Side-chain changes in a nanobody against acyl-CoA-binding protein

The target was acyl-CoA-binding protein, a small helical carrier of fatty acyl-CoA esters. The site spanned several helices and a loop, mixing hydrophobic side chains with lysines and other polar groups.

Target sequence: MSDLKTQFDEAVNYIQTAEGDFKPSNELKLEFYALYKQATEGDVSGKKPGMLDVVGRAKYNAWEEKKGMSSEDAMQKYIDKLESLKQG

Starting nanobody: QVQLQESGGGLVQPGGSLRLSCAASGLTFSEYYASWYRQAPGKERELVATTNPSGSVTQYADSVKGRFTISRDNAKNTVSLQMNSLKPEDTAVYYCNLNNFLLASDGGYWGQGTQVTVSS

Predicted starting complex, target first:
Amino acid sequence: MSDLKTQFDEAVNYIQTAEGDFKPSNELKLEFYALYKQATEGDVSGKKPGMLDVVGRAKYNAWEEKKGMSSEDAMQKYIDKLESLKQG
Amino acid sequence: QVQLQESGGGLVQPGGSLRLSCAASGLTFSEYYASWYRQAPGKERELVATTNPSGSVTQYADSVKGRFTISRDNAKNTVSLQMNSLKPEDTAVYYCNLNNFLLASDGGYWGQGTQVTVSS
Repeated sequence: MSDLKTQFDEAVNYIQTAEGDFKPSNELKLEFYALYKQATEGDVSGKKPGMLDVVGRAKYNAWEEKKGMSSEDAMQKYIDKLESLKQG
Repeated sequence: QVQLQESGGGLVQPGGSLRLSCAASGLTFSEYYASWYRQAPGKERELVATTNPSGSVTQYADSVKGRFTISRDNAKNTVSLQMNSLKPEDTAVYYCNLNNFLLASDGGYWGQGTQVTVSS
């Protein structure tokens, strides 16, 4: 639990502070966002954003696709996804 | 640290114009969707105008279409809202918003807001 949480926090920091070297596609960015939200807040909640809010709607939909995944599984998948990208 | 600072609000008569500006720091501005929202007292915050990272695509709420123009200057890290033909119903606090697909927060970064009052 604490090792997983520590590794997760480090992975999140790496992704959120990467400058210029880490350029994921929008789809991959949404995957990281959705896993983060599932890990930290659980199943999708709140009002679905309106149609003009392109980013917000994409985030909501990506998070919704993770519904049912446990916090621990989401953390592990986040870490694994980052590691696979470092391998190329 | 990320900072968004709005300016340009004030009191104006109906039919008048204002230009709002939002200066951003602490982030790579050109990677963000930029938007203006507004909130009148007792009402929910609403999206007014939004533009993609390059500024090549803009979209507007129906209530402001033809009167407001969003623009951005990625070299100066600013997004602006030119507001023409102002009406009393445009009275609100206007907020600058930056968001992208990666941000952990659902709604991204918000400024503190600037008051626009349209009254005779």

All structures and binding outcomes described here were computed, and none was measured. Residues are numbered sequentially along each chain, without an antibody numbering scheme.

At the start, the binder's CDR3 loop made most of the contacts. Its F101, L102 and A104 rested against the target's helices, N99 and three backbone positions hydrogen-bonded to target K59, and D106 paired with target K37. Outside CDR3, binder Y33 lay against target V55, binder L47 and Q59 met target L52, and binder E44 formed a salt bridge with target K47. Each variant was made from the running best and compared with it.

1. After L102T, predicted binding to the target was reduced. Binder L102 had packed against target I15 and K29 while its backbone hydrogen-bonded to target Q16. Threonine is shorter, more polar and branched close to the backbone, so it may have covered that surface less well, although the variant had no reliable pose to confirm this. The starting design remained the running best.

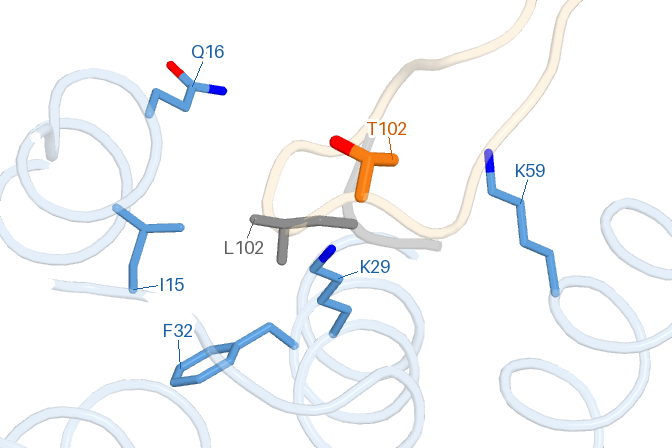
L102T is shown near target I15, Q16 and K29, with the old side chain gray, the new one orange and target residues blue. Here and below, any dashes link polar atoms that lie close in one sampled model; the discussion ignores those that don't recur across predictions.

2. The F101H variant was predicted to bind far worse and was dropped. Binder F101 had lain across target N26, K29, L30, V55 and A58, whereas the histidine variant could not be placed with confidence. Histidine keeps a flat ring but adds two nitrogens that need partners when buried, which suggests that this patch preferred a nonpolar occupant.

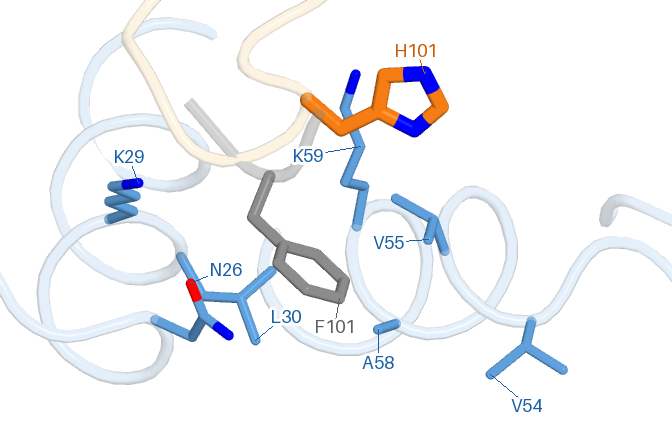
F101H is shown among target N26, K29, L30, V55 and A58.

3. The model suggested that F101L, A104L and D106S together left affinity higher than before. Binder L101 kept target N26, K29 and L30 but gave up V55 and A58. Binder L104 reached target Q16 as well as Y36, which alanine had already touched. Binder S106 retained the hydrogen bond to target Y33 without the salt bridge to target K37, and binder L102 lost contact with target I15. Fuller packing at 104 may have outweighed these losses, but no change was isolated. All three were carried forward.

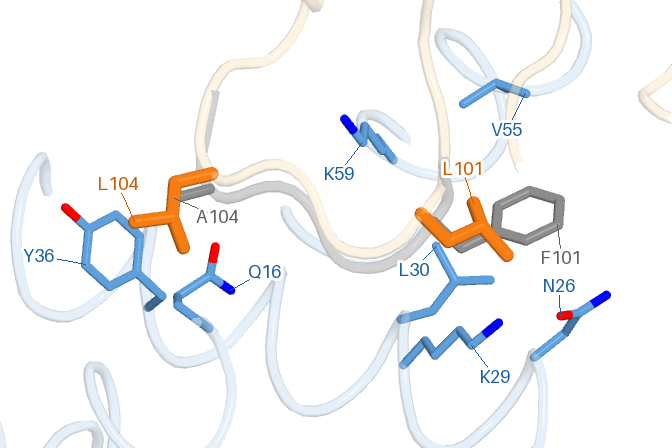
F101L and A104L are shown with target Q16, N26, K29, L30 and Y36.

4. Modelled binding after L102N was greatly reduced, and leucine stayed. In the running best, binder L102 leaned on target K29 and made a backbone hydrogen bond to target Q16; with asparagine, no dependable arrangement emerged. The two residues are similar in size, so the likely cost was setting a polar amide against the hydrocarbon stem of the lysine.

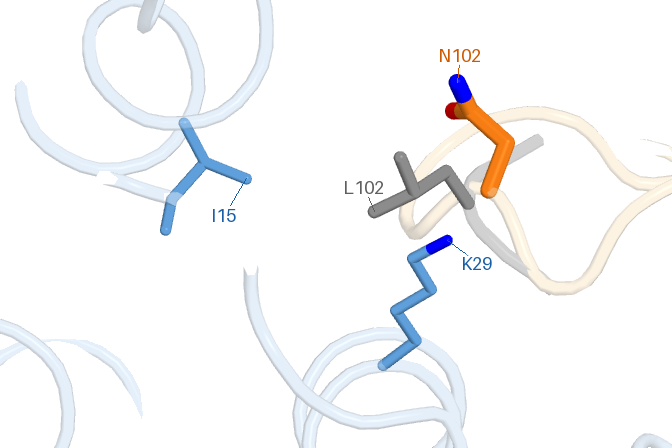
L102N is shown beside target I15 and K29.

5. The variant with Y33E, T50W and L101F was expected to bind far worse and was set aside. Binder Y33 had covered target V55, binder T50 had only grazed target L52, and binder L101 had sat on target N26, K29 and L30. The new pose was uncertain. Since the starting design had accommodated F101, the charge at 33 and the bulk at 50 were the likelier causes, though their effects could not be separated here.

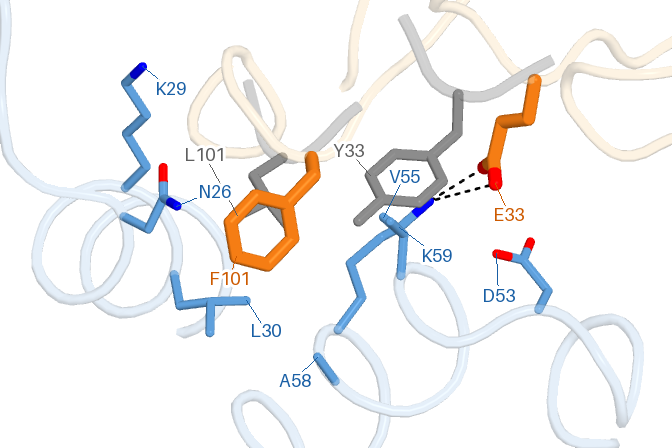
L101F and Y33E are shown with target N26, K29, L30, D53 and V55.

6. The model indicated that Y33W, N99G and L104Y left affinity far lower than before, so none was kept. Binder Y33 and N99 had both touched target V55, with N99 also bonding to target K59, while binder L104 had met target Q16 and Y36. No trustworthy structure showed what replaced these contacts. Glycine removed a bonding side chain and the other changes added bulk, and any of the three could have contributed.

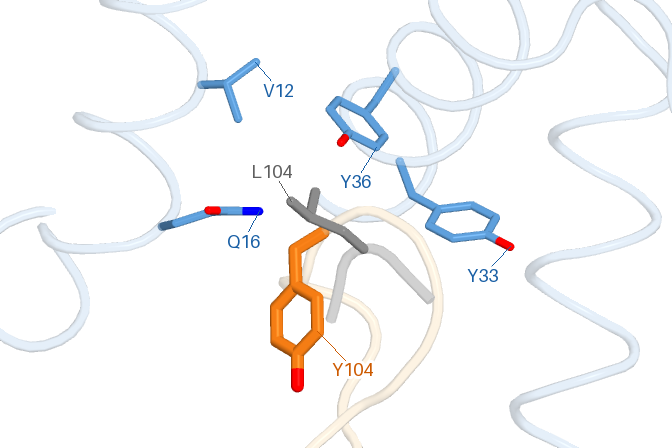
L104Y is shown near target V12, Q16, Y33 and Y36.

7. After L101Y, L103G and S106D, computed binding fell sharply, and the running best stood. Yet binder Y101 added contacts with target V55 and A58, binder D106 restored the salt bridge to target K37, and binder L102 regained target I15. Binder G103 kept the backbone bond to target K59. The contacts therefore did not explain the loss. Glycine may have loosened the loop, or burying the new polar groups may have cost more than it returned.

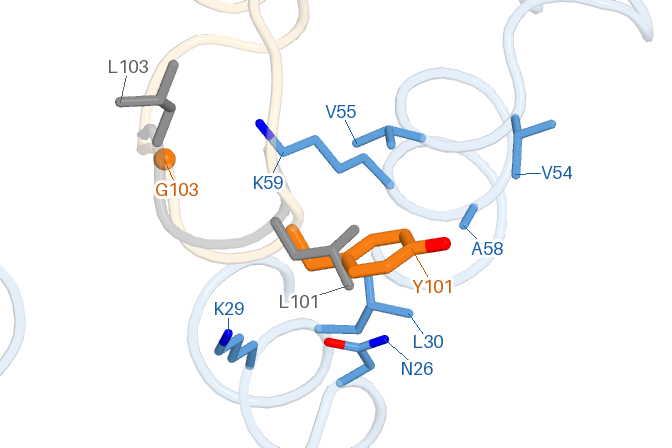
L101Y and L103G are shown with target N26, K29, L30, V55, A58 and K59.

8. The L104I variant was predicted to bind worse and was not retained. Isoleucine touched target Q16 and Y36, as leucine had. Elsewhere, binder L102 picked up target I15, but binder framework residue Y37 lost a hydrogen bond to target D53. Moving the side-chain branch nearer the backbone may have shifted how the whole nanobody sat.

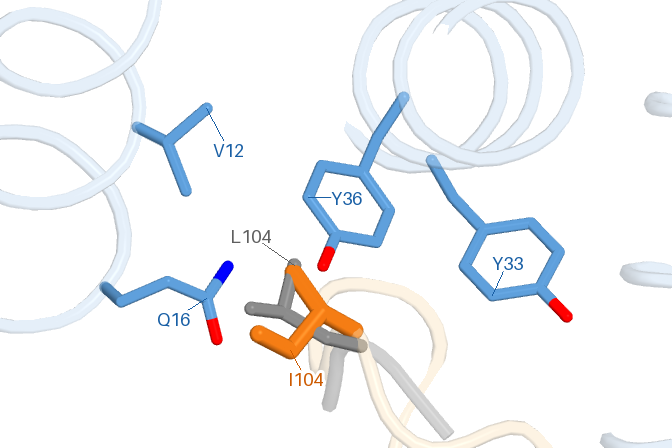
L104I is shown against target V12, Q16, Y33 and Y36.

9. According to the model, L104E left affinity far lower than before. Binder L104 had nestled against target Q16 and Y36, while the glutamate variant gave no convincing pose. A carboxylate is costly to remove from water and was probably a poor substitute for leucine's nonpolar tip. Leucine was kept.

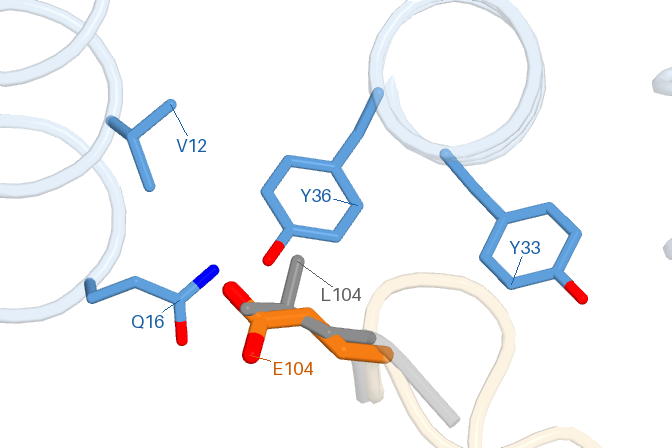
L104E is shown with target V12, Q16, Y33 and Y36.

10. Predicted binding after G107S was improved, and this variant became the running best. Neither glycine nor serine at this CDR3 position made a lasting contact with the target, so direct contacts offered no explanation. Serine allows fewer backbone conformations than glycine and may have helped hold the loop in its bound shape.

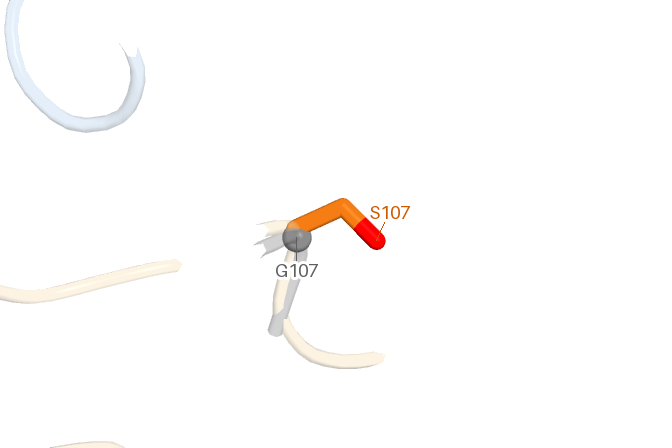
G107S is shown with no target residue close enough to be drawn.

11. The L102N variant, now built with S107 in place, was again expected to bind far worse and was discarded. Leucine had still provided packing against target K29 and a backbone bond to target Q16, and asparagine again left the pose unresolved. The same result in two backgrounds strengthened the inference that binder position 102 needed a hydrophobic side chain.

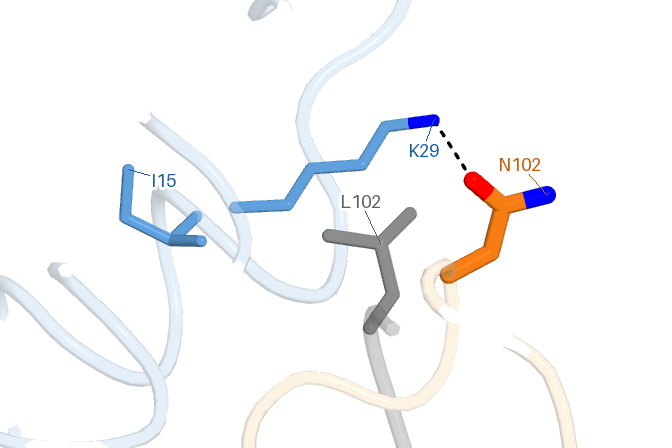
L102N is shown next to target I15 and K29.

12. The model suggested that T50W alone left affinity far lower than before. In the binder's CDR2, threonine had merely brushed target L52, whereas tryptophan packed against target L52 and V54 and hydrogen-bonded to the L52 backbone. Binder L102 and L104 also gained target I15 and V12, respectively, but binder Q59 lost its hold on target L52. The large ring may have crowded its neighbors despite the added contacts. Threonine was retained.

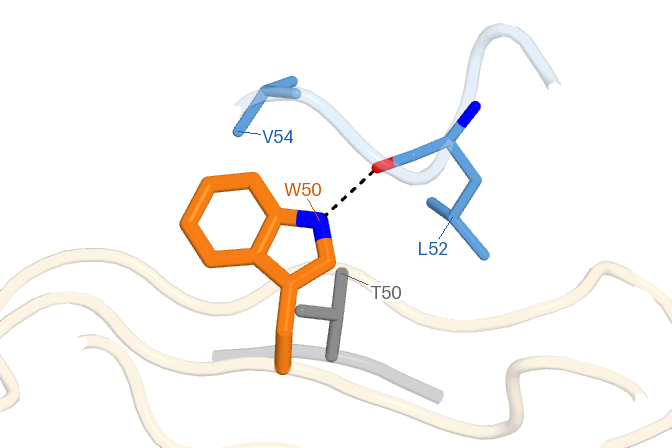
T50W is shown beside target L52 and V54.

13. After L104Y alone, modelled binding was greatly reduced, and the change was rejected. Tyrosine preserved leucine's contacts with target Q16 and Y36 and added target V12, so no missing contact accounted for the result. Its long, rigid ring or its hydroxyl may have fitted poorly in a space that accommodated leucine.

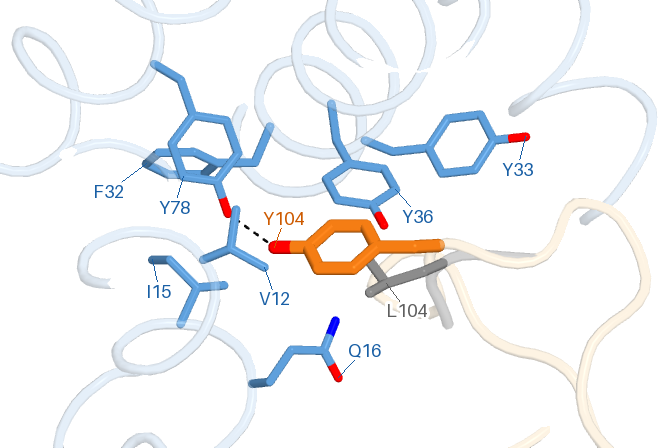
L104Y is shown among target V12, I15, Q16, F32, Y33, Y36 and Y78.

14. The S105R variant was predicted to bind far worse, so serine stayed. Both residues hydrogen-bonded to target K59 through the backbone, and binder L101 even gained a contact with target V55, leaving the loss unexplained by contacts. Arginine may have disturbed the loop's shape, or its positive charge may have been unwelcome near a lysine-rich site.

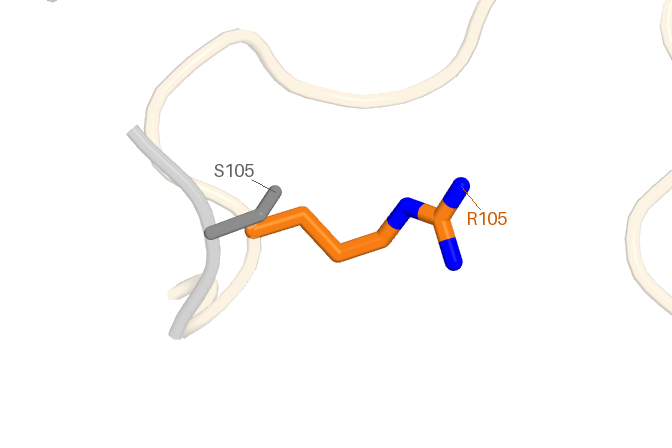
S105R is shown with no target residue within drawing range.

15. The model indicated that N99Q left affinity far lower than before. Binder N99 had rested on target V55 and hydrogen-bonded to target K59, but the glutamine variant could not be reliably positioned. Glutamine carries the same amide one carbon farther out, which suggests that reach mattered here as well as chemistry. Asparagine was kept.

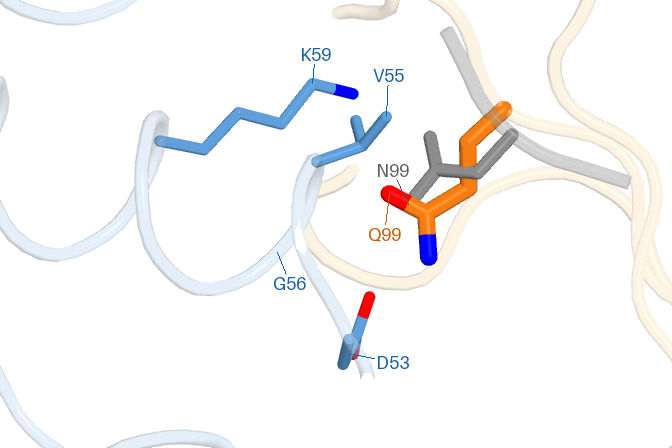
N99Q is shown near target D53, V55, G56 and K59.

16. Computed binding after S106N was reduced, and the running best was unchanged. In that design, binder S106 hydrogen-bonded to both target Y33 and target K37, whereas asparagine kept only the bond to the tyrosine. The small hydroxyl perhaps fitted between these two partners more easily than a larger amide.

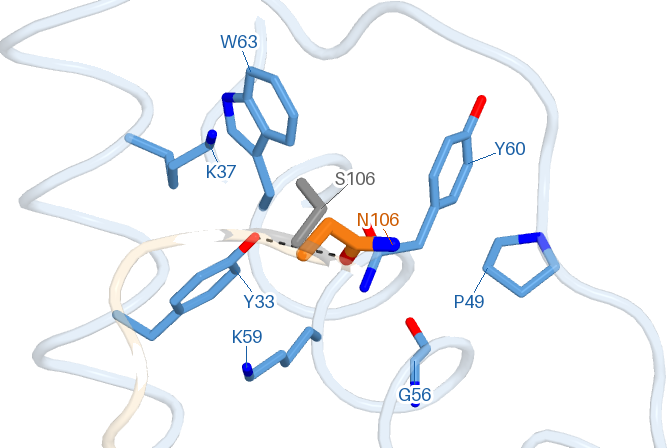
S106N is shown with target Y33, K37, K59, Y60 and W63.

17. The variant with Y33R, L104F and S106T was expected to bind far worse and was abandoned. Binder Y33 had contacted target V55, binder L104 had met target Q16 and Y36, and binder S106 had bonded to target Y33 and K37. The variant's own contacts were too uncertain to read. A ring at 104 echoed the loss with tyrosine, but the charge at 33 or the extra methyl at 106 could also have been responsible.

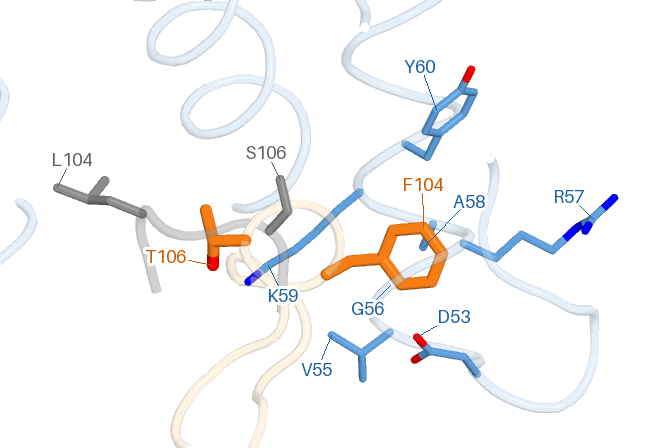
L104F and S106T are shown with the variant laid onto the earlier design's pose, alongside target D53, V55, G56, K59 and Y60.

18. The model suggested that L103V left affinity higher than before, making this variant the running best. At binder position 103, both leucine and valine hydrogen-bonded to target K59 through the backbone, so that contact did not explain the gain. Valine's branch beside the backbone may have steadied CDR3 in a favorable conformation.

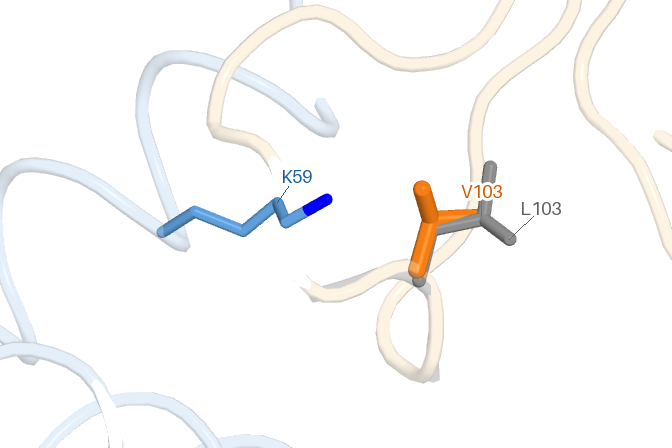
L103V is shown beside target K59.

The best design overall carried F101L, L103V, A104L, D106S and G107S, all in CDR3. It was predicted to bind far better than the starting nanobody, and its interface was modelled with confidence.

Final nanobody: QVQLQESGGGLVQPGGSLRLSCAASGLTFSEYYASWYRQAPGKERELVATTNPSGSVTQYADSVKGRFTISRDNAKNTVSLQMNSLKPEDTAVYYCNLNNLLVLSSSGYWGQGTQVTVSS

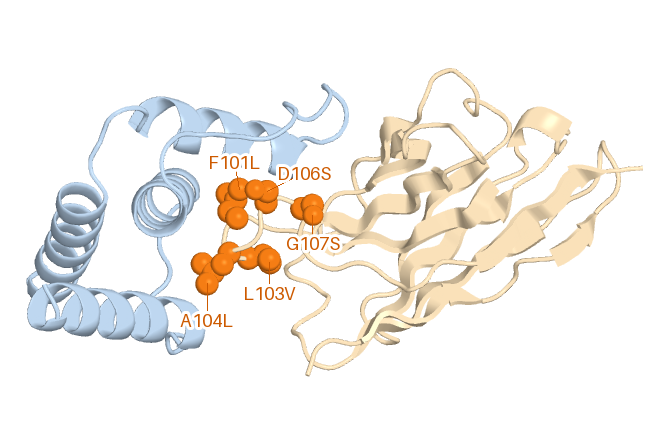
The whole final complex is shown with the target pale blue, the binder pale orange and the side chains that differ from the start as orange spheres.

For this target, the predictions favored a CDR3 that laid medium-sized hydrophobic side chains on the helices: binder L101 on target N26, K29 and L30, binder L102 on target K29, and binder L104 on target Q16 and Y36. Polar replacements fared poorly at all three, and position 104 also appeared sensitive to shape, since even isoleucine lost ground.

Target K59 was the polar center of the interface, held by binder N99 and the backbone of binder residues 100, 103 and 105. The predictions preferred asparagine to the longer glutamine at 99, and serine to asparagine at 106, where it bonded to target Y33. They also favored binder V103 and S107, possibly for their effect on loop shape.

Around CDR3, the best design kept binder Y33 on target V55, binder L47 and Q59 on target L52, binder Y37 bonded to target D53, and binder E44 paired with target K47. The predictions argued against tryptophan at binder position 50, tyrosine or glutamate at 104 and arginine at 105. Added contacts often accompanied weaker predicted binding, and this site appeared to favor well-fitted side chains of modest size over bulkier ones that reached more of the target.